# Reading a nanobody interface on the ribonuclease VapC

The starting design was a nanobody (VHH) modelled against the bacterial ribonuclease VapC.

Target sequence: MRIVVLDTSALIRLYIPDGPFPDGLEEHLAAAWRAETTLVIPELALVEIAQVLWKKEKAGKIRPSESQEIIAAVMDLPLEVVGHRTFLMDSLTFARRHGLTVYDAVFLSLAAKRGAELVTADSRLKKAFIDSEKYI

Starting nanobody: QVQLVESGGGLVQAGGSLRLSCAASGFTVSKDYMAWYRQAPGKEREWVAAIGKLFDWAKYADSVKGRFTISRDNAKNTVYLQMNSLKPEDTAVYYCYVYTADKYWGQGTQVTVSA

A model of the two together, with the target as the first chain:
């Protein structure tokens, strides 16, 4: 069974149409509903979604009721939510190597730990993932 | 089966306007991510505008912001792209895109903007 890590930007893009869907998001989500693919996120991603929505509320771009609907929709997705204690040190290593925040590097280290593909709308994180595959 | 049929393309002089339509069947457009993409000869398909999955939030590529408006009409199961102040660089085949349980593309409609 294929394992796919989604980052916060991919999850947000599902509901806030700031651009195209990240490559593969549609196919992987359809496969997850068919139980052919496991979608994985670190629990941190749920906190980050809430923070993104709160920033958009403060900027007057969305209403609180819209944030509530988005959070509810995310909670209904076929996601495996995992703790990040076992790959936290690796996340710091990836952050140093790729010039990322630790918050972003958590997604990269989770993908590496699970042998997963990474789906993201963030070009810096996508580049870091591709680079990490070349160097094992 | 989901089907998307684009219409409304054509030849127009720079500064003119066109309204593209995307008639959908096999699903209801009111709750799905829907977008317009375009592809000029020899270039990659680029994202132009979208309406969000849960709400009628519309977003635009910087190159069309202020000139193009995406909308949907739930009664007609149709998505529109109103294109104003057209420029020769807007010349392309315009594709309707929907994500519901899977992704679907229309066949495209040609827009040609003459100088």
């Amino acid at each position: 069974m294929r394992i796919v890590v989604l980052d916060t930007s991919a999850l947000i893009r599902l509901y806030i149409p700031d651009g195209p869907f990240p490559d593969g998001l549609e196919e992987h989500l359809a496969a997850a509903w068919r139980a052919e693919t496991t979608l994985v996120i670190p629990e941190l991603a749920l906190v980050e979604i809430a923070q993104v929505l709160w920033k958009k509320e403060k900027a007057g771009k969305i209403r609180p009721s819209e944030s509530q609907e988005i959070i509810a929709a995310v909670m209904d997705l076929p996601l495996e939510v995992v703790g990040h204690r076992t790959f936290l040190m690796d996340s710091l290593t990836f952050a140093r190597r790729h010039g990322l925040t630790v918050y972003d590097a958590v997604f990269l280290s989770l993908a590496a730990k699970r042998g997963a593909e990474l789906v993201t709308a963030d070009s810096r994180l996508k580049k870091a993932f591709i680079d990490s595959e070349k160097y094992i | 089966q989901v089907q998307l049929v684009e219409s409304g393309g054509g030849l127009v002089q720079a500064g003119g306007s066109l309204r593209l339509s995307c008639a959908a069947s096999g699903f209801t457009v009111s709750k799905d991510y829907m977008a317009w993409y375009r592809q000029a000869p020899g270039k990659e398909r680029e994202w132009v505008a979208a309406i969000g999955k849960l709400f009628d939030w519309a977003k635009y590529a910087d190159s069309v912001k202020g000139r193009f408006t995406i909308s949907r009409d739930n009664a007609k199961n149709t998505v529109y792209l109103q294109m104003n102040s057209l420029k020769p660089e807007d010349t392309a085949v315009y594709y309707c895109y929907v994500y519901t349980a899977d992704k679907y593309w229309g066949q495209g409609t040609q827009v040609t903007v003459s100088a």

Residues are numbered sequentially along each chain, not by an antibody scheme. All structures and binding effects here came from computation rather than experiment.

The nanobody's CDR2 lay against the target's Tyr15, the loop after it, and the helix carrying Glu66, Glu69 and Ile70. Tyr33 of CDR1 and framework Trp47 met the same loop around Gly19, while CDR3 reached the target's Phe21 and the helix bearing Glu26 and Glu27. Each variant made one substitution in the reference, meaning the best nanobody so far.

## 1. Leucine 54 to tyrosine

In CDR2, Leu54 packed against the target's Tyr15, Glu69 and Ile70. Tyrosine there was predicted to destabilize the complex. No reliable pose emerged, but a long, rigid ring may fit poorly where a compact leucine sat.

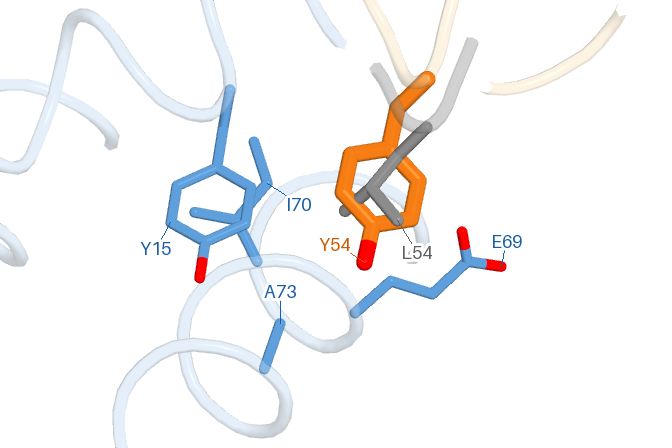
Leucine 54 to tyrosine beside the target's Tyr15, Glu69 and Ile70, with the old side chain gray, the new one orange and target residues blue. These views use one predicted model apiece and draw its polar contacts as dashes; a bond that most other predictions lack is treated as absent in the text.

## 2. Phenylalanine 55 to tyrosine

Neighbouring Phe55 rested on the target's Glu66, Glu69 and Ile70. The tyrosine variant came out behind in the prediction, with its placement uncertain. The added hydroxyl may have been crowded, or buried without a partner.

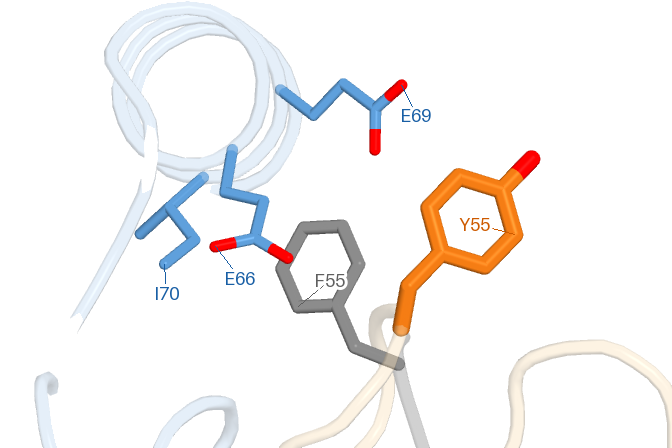
Phenylalanine 55 to tyrosine near the target's Glu66, Glu69 and Ile70.

## 3. Lysine 59 to methionine

Lys59 of CDR2 touched the target's Pro17 and formed a salt bridge with its Asp18. With methionine, the nanobody was expected to be a weaker binder and could not be placed reliably. Methionine is similarly long but neutral, so the charge probably mattered.

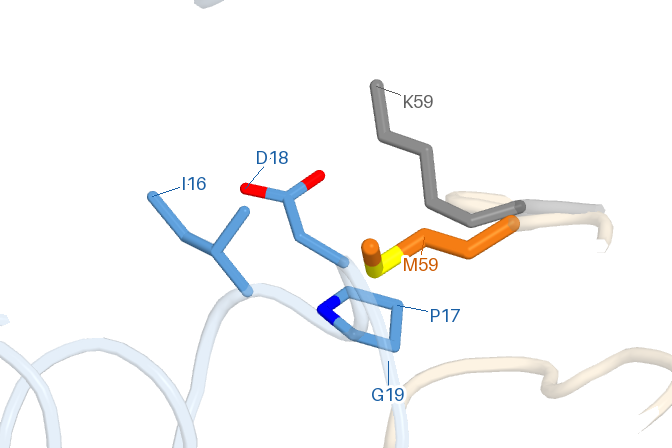
Lysine 59 to methionine, overlaid on the earlier pose, near the target's Pro17 and Asp18.

## 4. Tyrosine 99 to leucine

In CDR3, Tyr99 contacted the target's Phe21, Glu26 and Leu29. Leucine came out behind in the prediction. Without a trustworthy pose, there were no contacts to explain why it fared poorly in this background.

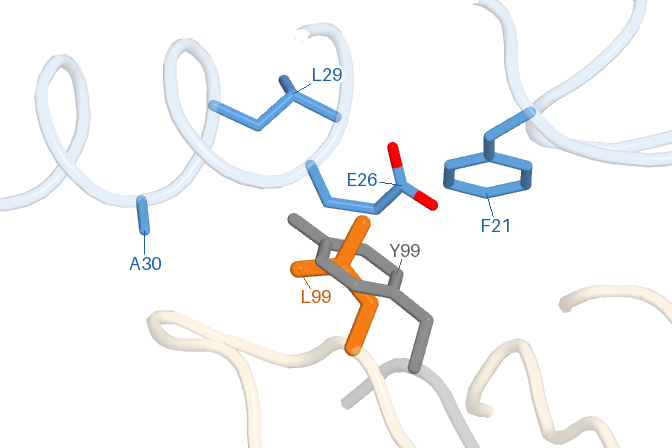
Tyrosine 99 to leucine near the target's Phe21, Glu26 and Leu29.

## 5. Alanine 101 to proline

Ala101 of CDR3 only grazed the target's Ala30. Proline was predicted to destabilize the complex, though with some doubt, and the pose was uncertain. Its constrained backbone may have distorted the loop.

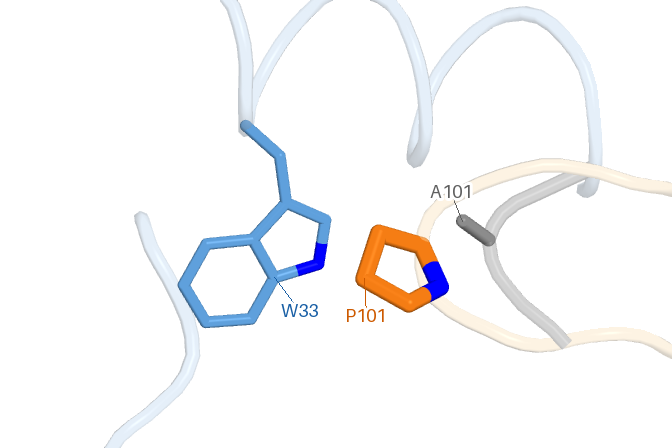
Alanine 101 to proline near the target's Trp33.

## 6. Lysine 53 to aspartate

Lys53 in CDR2 leaned on the target's Tyr15. The aspartate variant was expected to be a weaker binder and lacked a dependable pose. Aspartate offers less hydrocarbon for packing, and its charge may be unwelcome on this acidic surface.

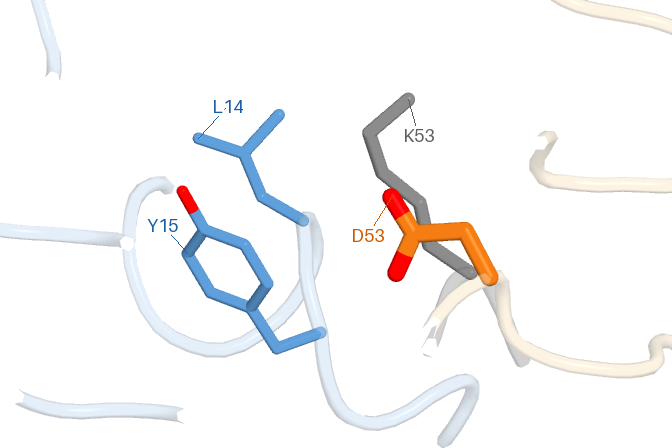
Lysine 53 to aspartate near the target's Leu14 and Tyr15.

## 7. Lysine 103 to isoleucine

Lys103 of CDR3 packed on the target's Glu27 and made a salt bridge with it. Isoleucine was predicted to stabilize the complex, and this variant became the reference. Ile103 lay against both Glu26 and Glu27 of the target. Packing on their hydrocarbon portions may have been worth more than the ion pair.

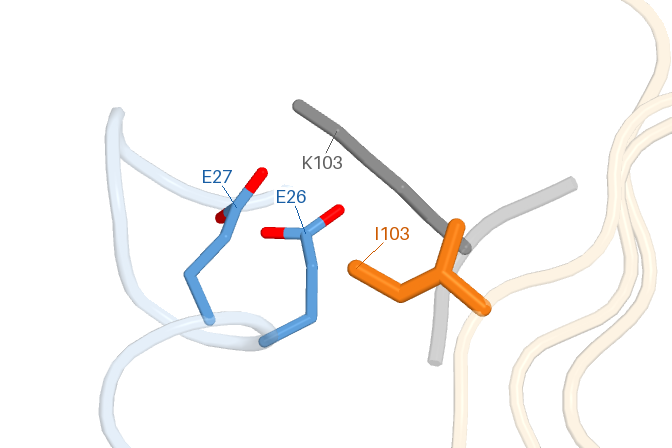
Lysine 103 to isoleucine near the target's Glu26 and Glu27.

## 8. Tyrosine 99 to leucine, with Ile103 present

In the new reference, Tyr99 touched the target's Leu14, Phe21, Glu26 and Leu29. Leucine came out far ahead in the prediction and was carried forward.

Leu99 kept only the contacts with Phe21 and Glu26. Elsewhere, the nanobody's Tyr33 reached the target's Leu14, its Ala101 reached Trp33, and its Tyr97 traded a hydrogen bond to Glu26 for packing. The smaller side chain may have let the interface settle differently. Variant 4 differed only in having Lys103, so the predicted benefit depended on position 103.

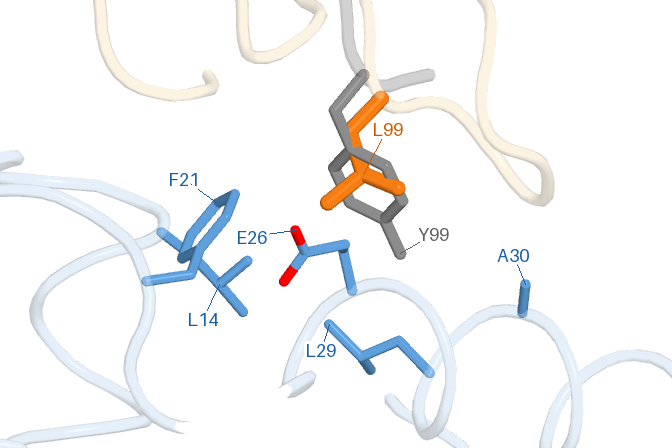
Tyrosine 99 to leucine near the target's Leu14, Phe21, Glu26 and Leu29.

## 9. Lysine 53 to alanine

Lys53 now packed on the target's Leu14 and Tyr15, with a backbone-to-backbone hydrogen bond to Leu14. Alanine was predicted to destabilize the complex. All those contacts survived, so they did not explain the result. Loss of lysine's length or positive charge would fit both this and the aspartate variant.

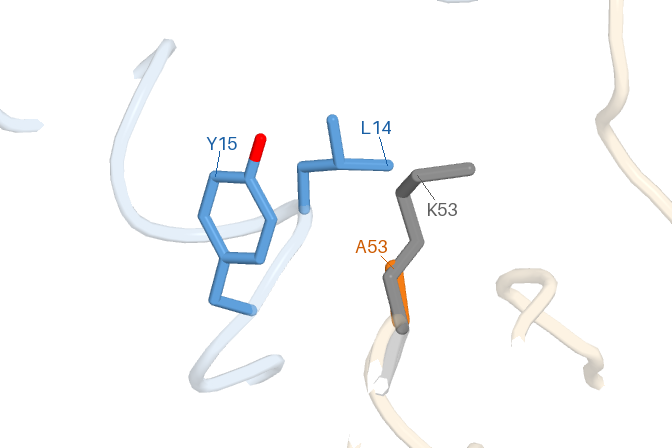
Lysine 53 to alanine near the target's Leu14 and Tyr15.

## 10. Tyrosine 33 to asparagine

The CDR1 residue Tyr33 lay against the target's Leu14 and Phe21. Asparagine left the design far behind in the prediction, with no credible pose. A small polar amide probably could not cover this hydrophobic patch as the ring had.

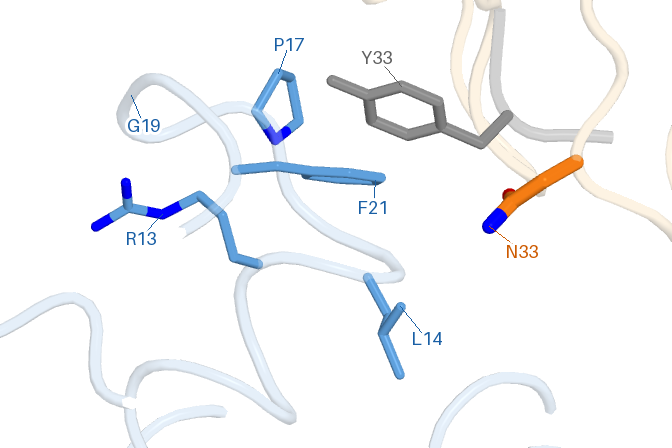
Tyrosine 33 to asparagine near the target's Leu14, Pro17 and Phe21.

## 11. Tryptophan 57 to phenylalanine

Trp57 of CDR2 spanned the target's Ile16, Ile62, Glu66 and Ile70. Phenylalanine came out about level in the prediction, and the reference kept tryptophan. The smaller ring retained all but Ile70, while the nanobody's Tyr97 lost its packing on the target's Glu26. Either aromatic seemed sufficient here.

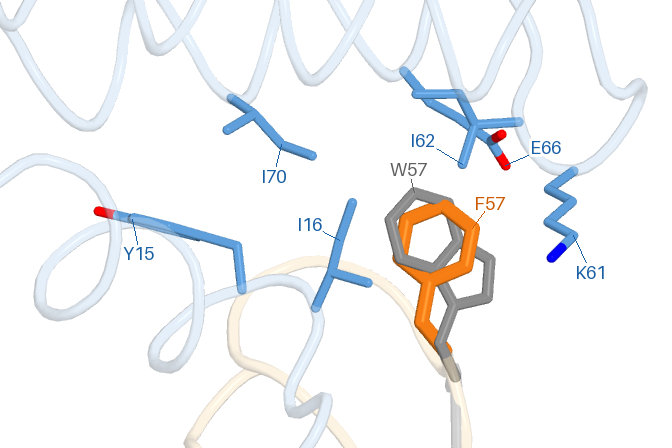
Tryptophan 57 to phenylalanine near the target's Ile16, Ile62, Glu66 and Ile70.

## 12. Alanine 101 to arginine

Ala101 by now rested on the target's Trp33. The arginine variant was expected to be a stronger binder and became the reference. Arg101 had the same partner, while the nanobody's Tyr33 and Tyr97 lost contact with the target's Leu14 and Glu26, respectively. Arginine can lie along a tryptophan ring in a cation–π interaction, a plausible reason that the contacts alone did not establish.

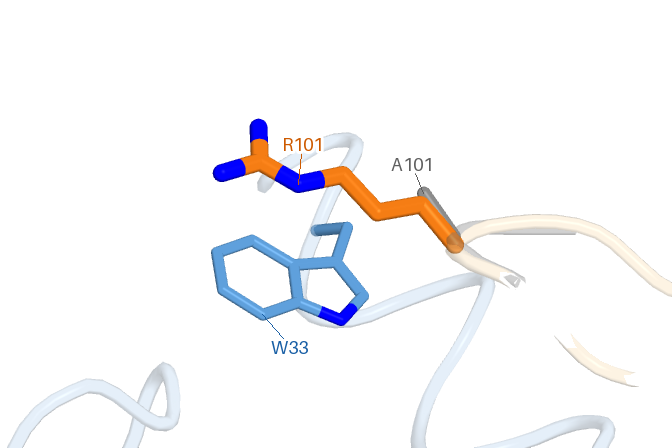
Alanine 101 to arginine near the target's Trp33.

## 13. Phenylalanine 55 to aspartate

Phe55 still covered the target's Glu66, Glu69 and Ile70. Aspartate was predicted to destabilize the complex severely, and no reliable pose was found. It likely gave up the ring's packing while setting a negative charge beside two glutamates.

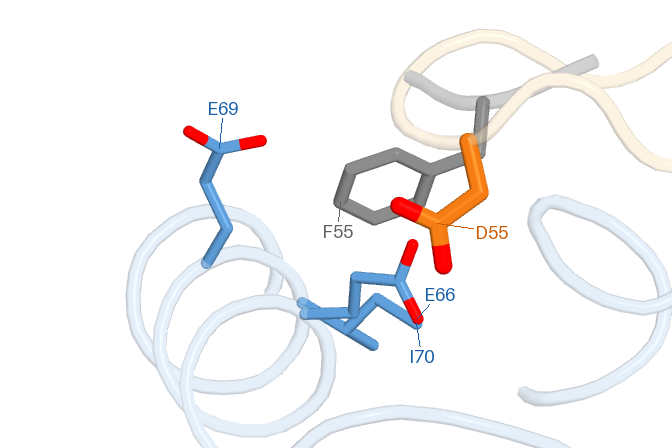
Phenylalanine 55 to aspartate, overlaid on the earlier pose, near the target's Glu66, Glu69 and Ile70.

## 14. Alanine 50 to glutamate

Ala50 of CDR2 sat against the target's Pro17. With glutamate, the nanobody was expected to be a much weaker binder, and its position was unresolved. A larger, charged group was probably hard to bury against this loop.

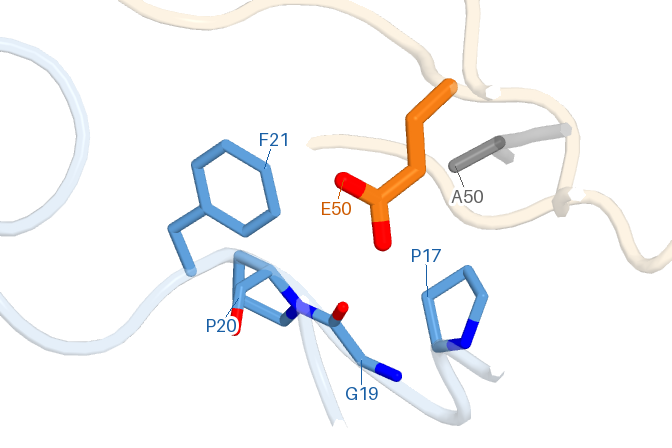
Alanine 50 to glutamate near the target's Pro17, Gly19, Pro20 and Phe21.

## 15. Isoleucine 103 to lysine

Ile103 packed on the target's Glu26 and Glu27. Restoring the original lysine put the design far behind in the prediction, without a dependable pose. As in variant 4, Leu99 and Lys103 fared poorly together, suggesting that the leucine needed isoleucine's packing nearby.

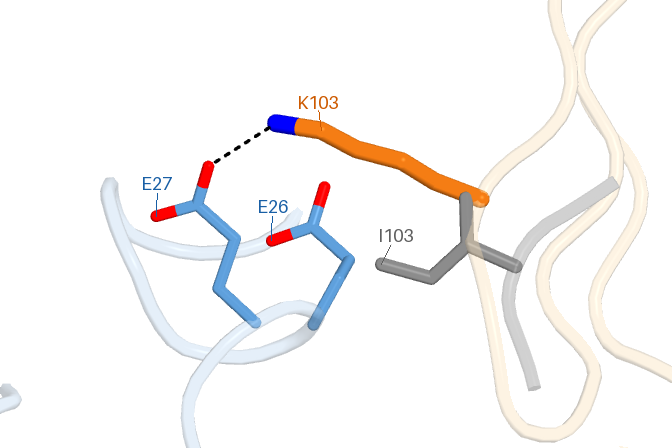
Isoleucine 103 to lysine near the target's Glu26 and Glu27.

## 16. Leucine 54 to glutamate

Leu54 remained against the target's Tyr15, Glu69 and Ile70. Glutamate was predicted to destabilize the complex greatly and gave no convincing pose. Lost hydrophobic packing and repulsion from Glu69 were likely causes.

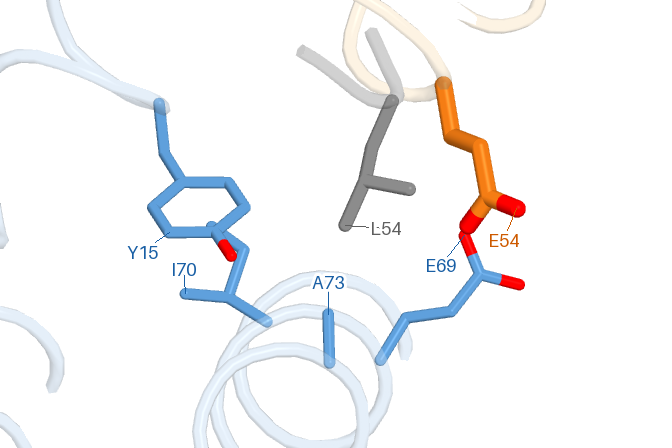
Leucine 54 to glutamate, overlaid on the earlier pose, near the target's Tyr15, Glu69 and Ile70.

## 17. Alanine 50 to tyrosine

Ala50's only target partner was Pro17. The tyrosine variant came out behind in the prediction.

Tyr50 touched the target's Pro17, Pro20 and Phe21 and hydrogen-bonded to the Gly19 backbone. Other nanobody residues gained some packing, but Lys59 lost its salt bridge to the target's Asp18, Trp47 left Gly19, and Trp57 left Ile70. The bulky ring apparently made its contacts at its neighbours' expense.

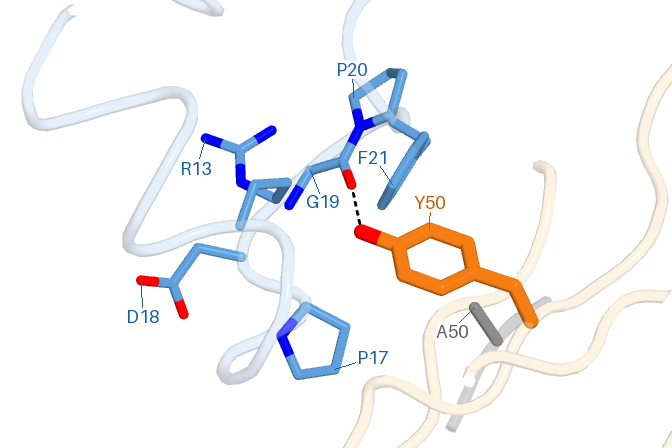
Alanine 50 to tyrosine near the target's loop from Pro17 to Phe21.

## What this target wants from a binder

The best design was variant 12, which was expected to be a much stronger binder than the start and had a confidently modelled interface. It carried three CDR3 substitutions: tyrosine 99 to leucine, alanine 101 to arginine and lysine 103 to isoleucine.

Final nanobody: QVQLVESGGGLVQAGGSLRLSCAASGFTVSKDYMAWYRQAPGKEREWVAAIGKLFDWAKYADSVKGRFTISRDNAKNTVYLQMNSLKPEDTAVYYCYVLTRDIYWGQGTQVTVSA

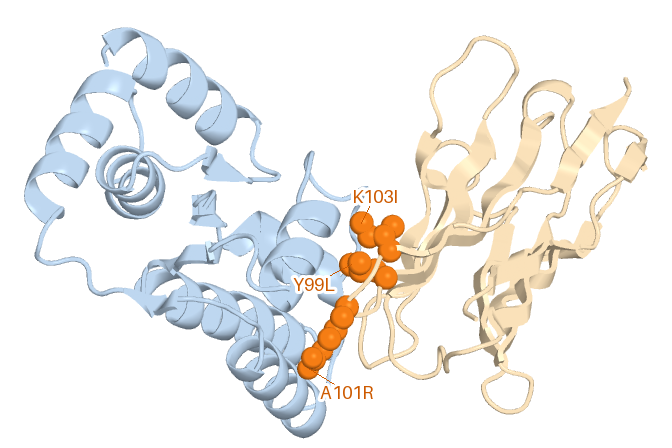
The whole final complex, with the target pale blue, the nanobody pale orange and side chains that differ from the start as orange spheres.

In CDR3, the predictions favored Leu99 together with Ile103, packing across the target's Phe21, Glu26 and Glu27, and Arg101 against its Trp33. The nanobody's Asp102 also formed a salt bridge with the target's Arg34, though that position was never varied.

Elsewhere they favored the original residues. Hydrophobic Leu54 and Phe55 covered the helix around the target's Ile70, with either tryptophan or phenylalanine at 57. Aromatic Tyr33 and small Ala50 fitted the target's Pro17 loop, while Lys53 lay along its Tyr15 and Lys59 paired with its Asp18.

The predictions disfavored acidic side chains at nanobody positions 50, 53, 54 and 55, tyrosine at 50, 54 or 55, a small polar residue at 33, removal of either CDR2 lysine, and probably proline at 101. Despite the target's many glutamates, they also disfavored lysine at 103, especially alongside Leu99.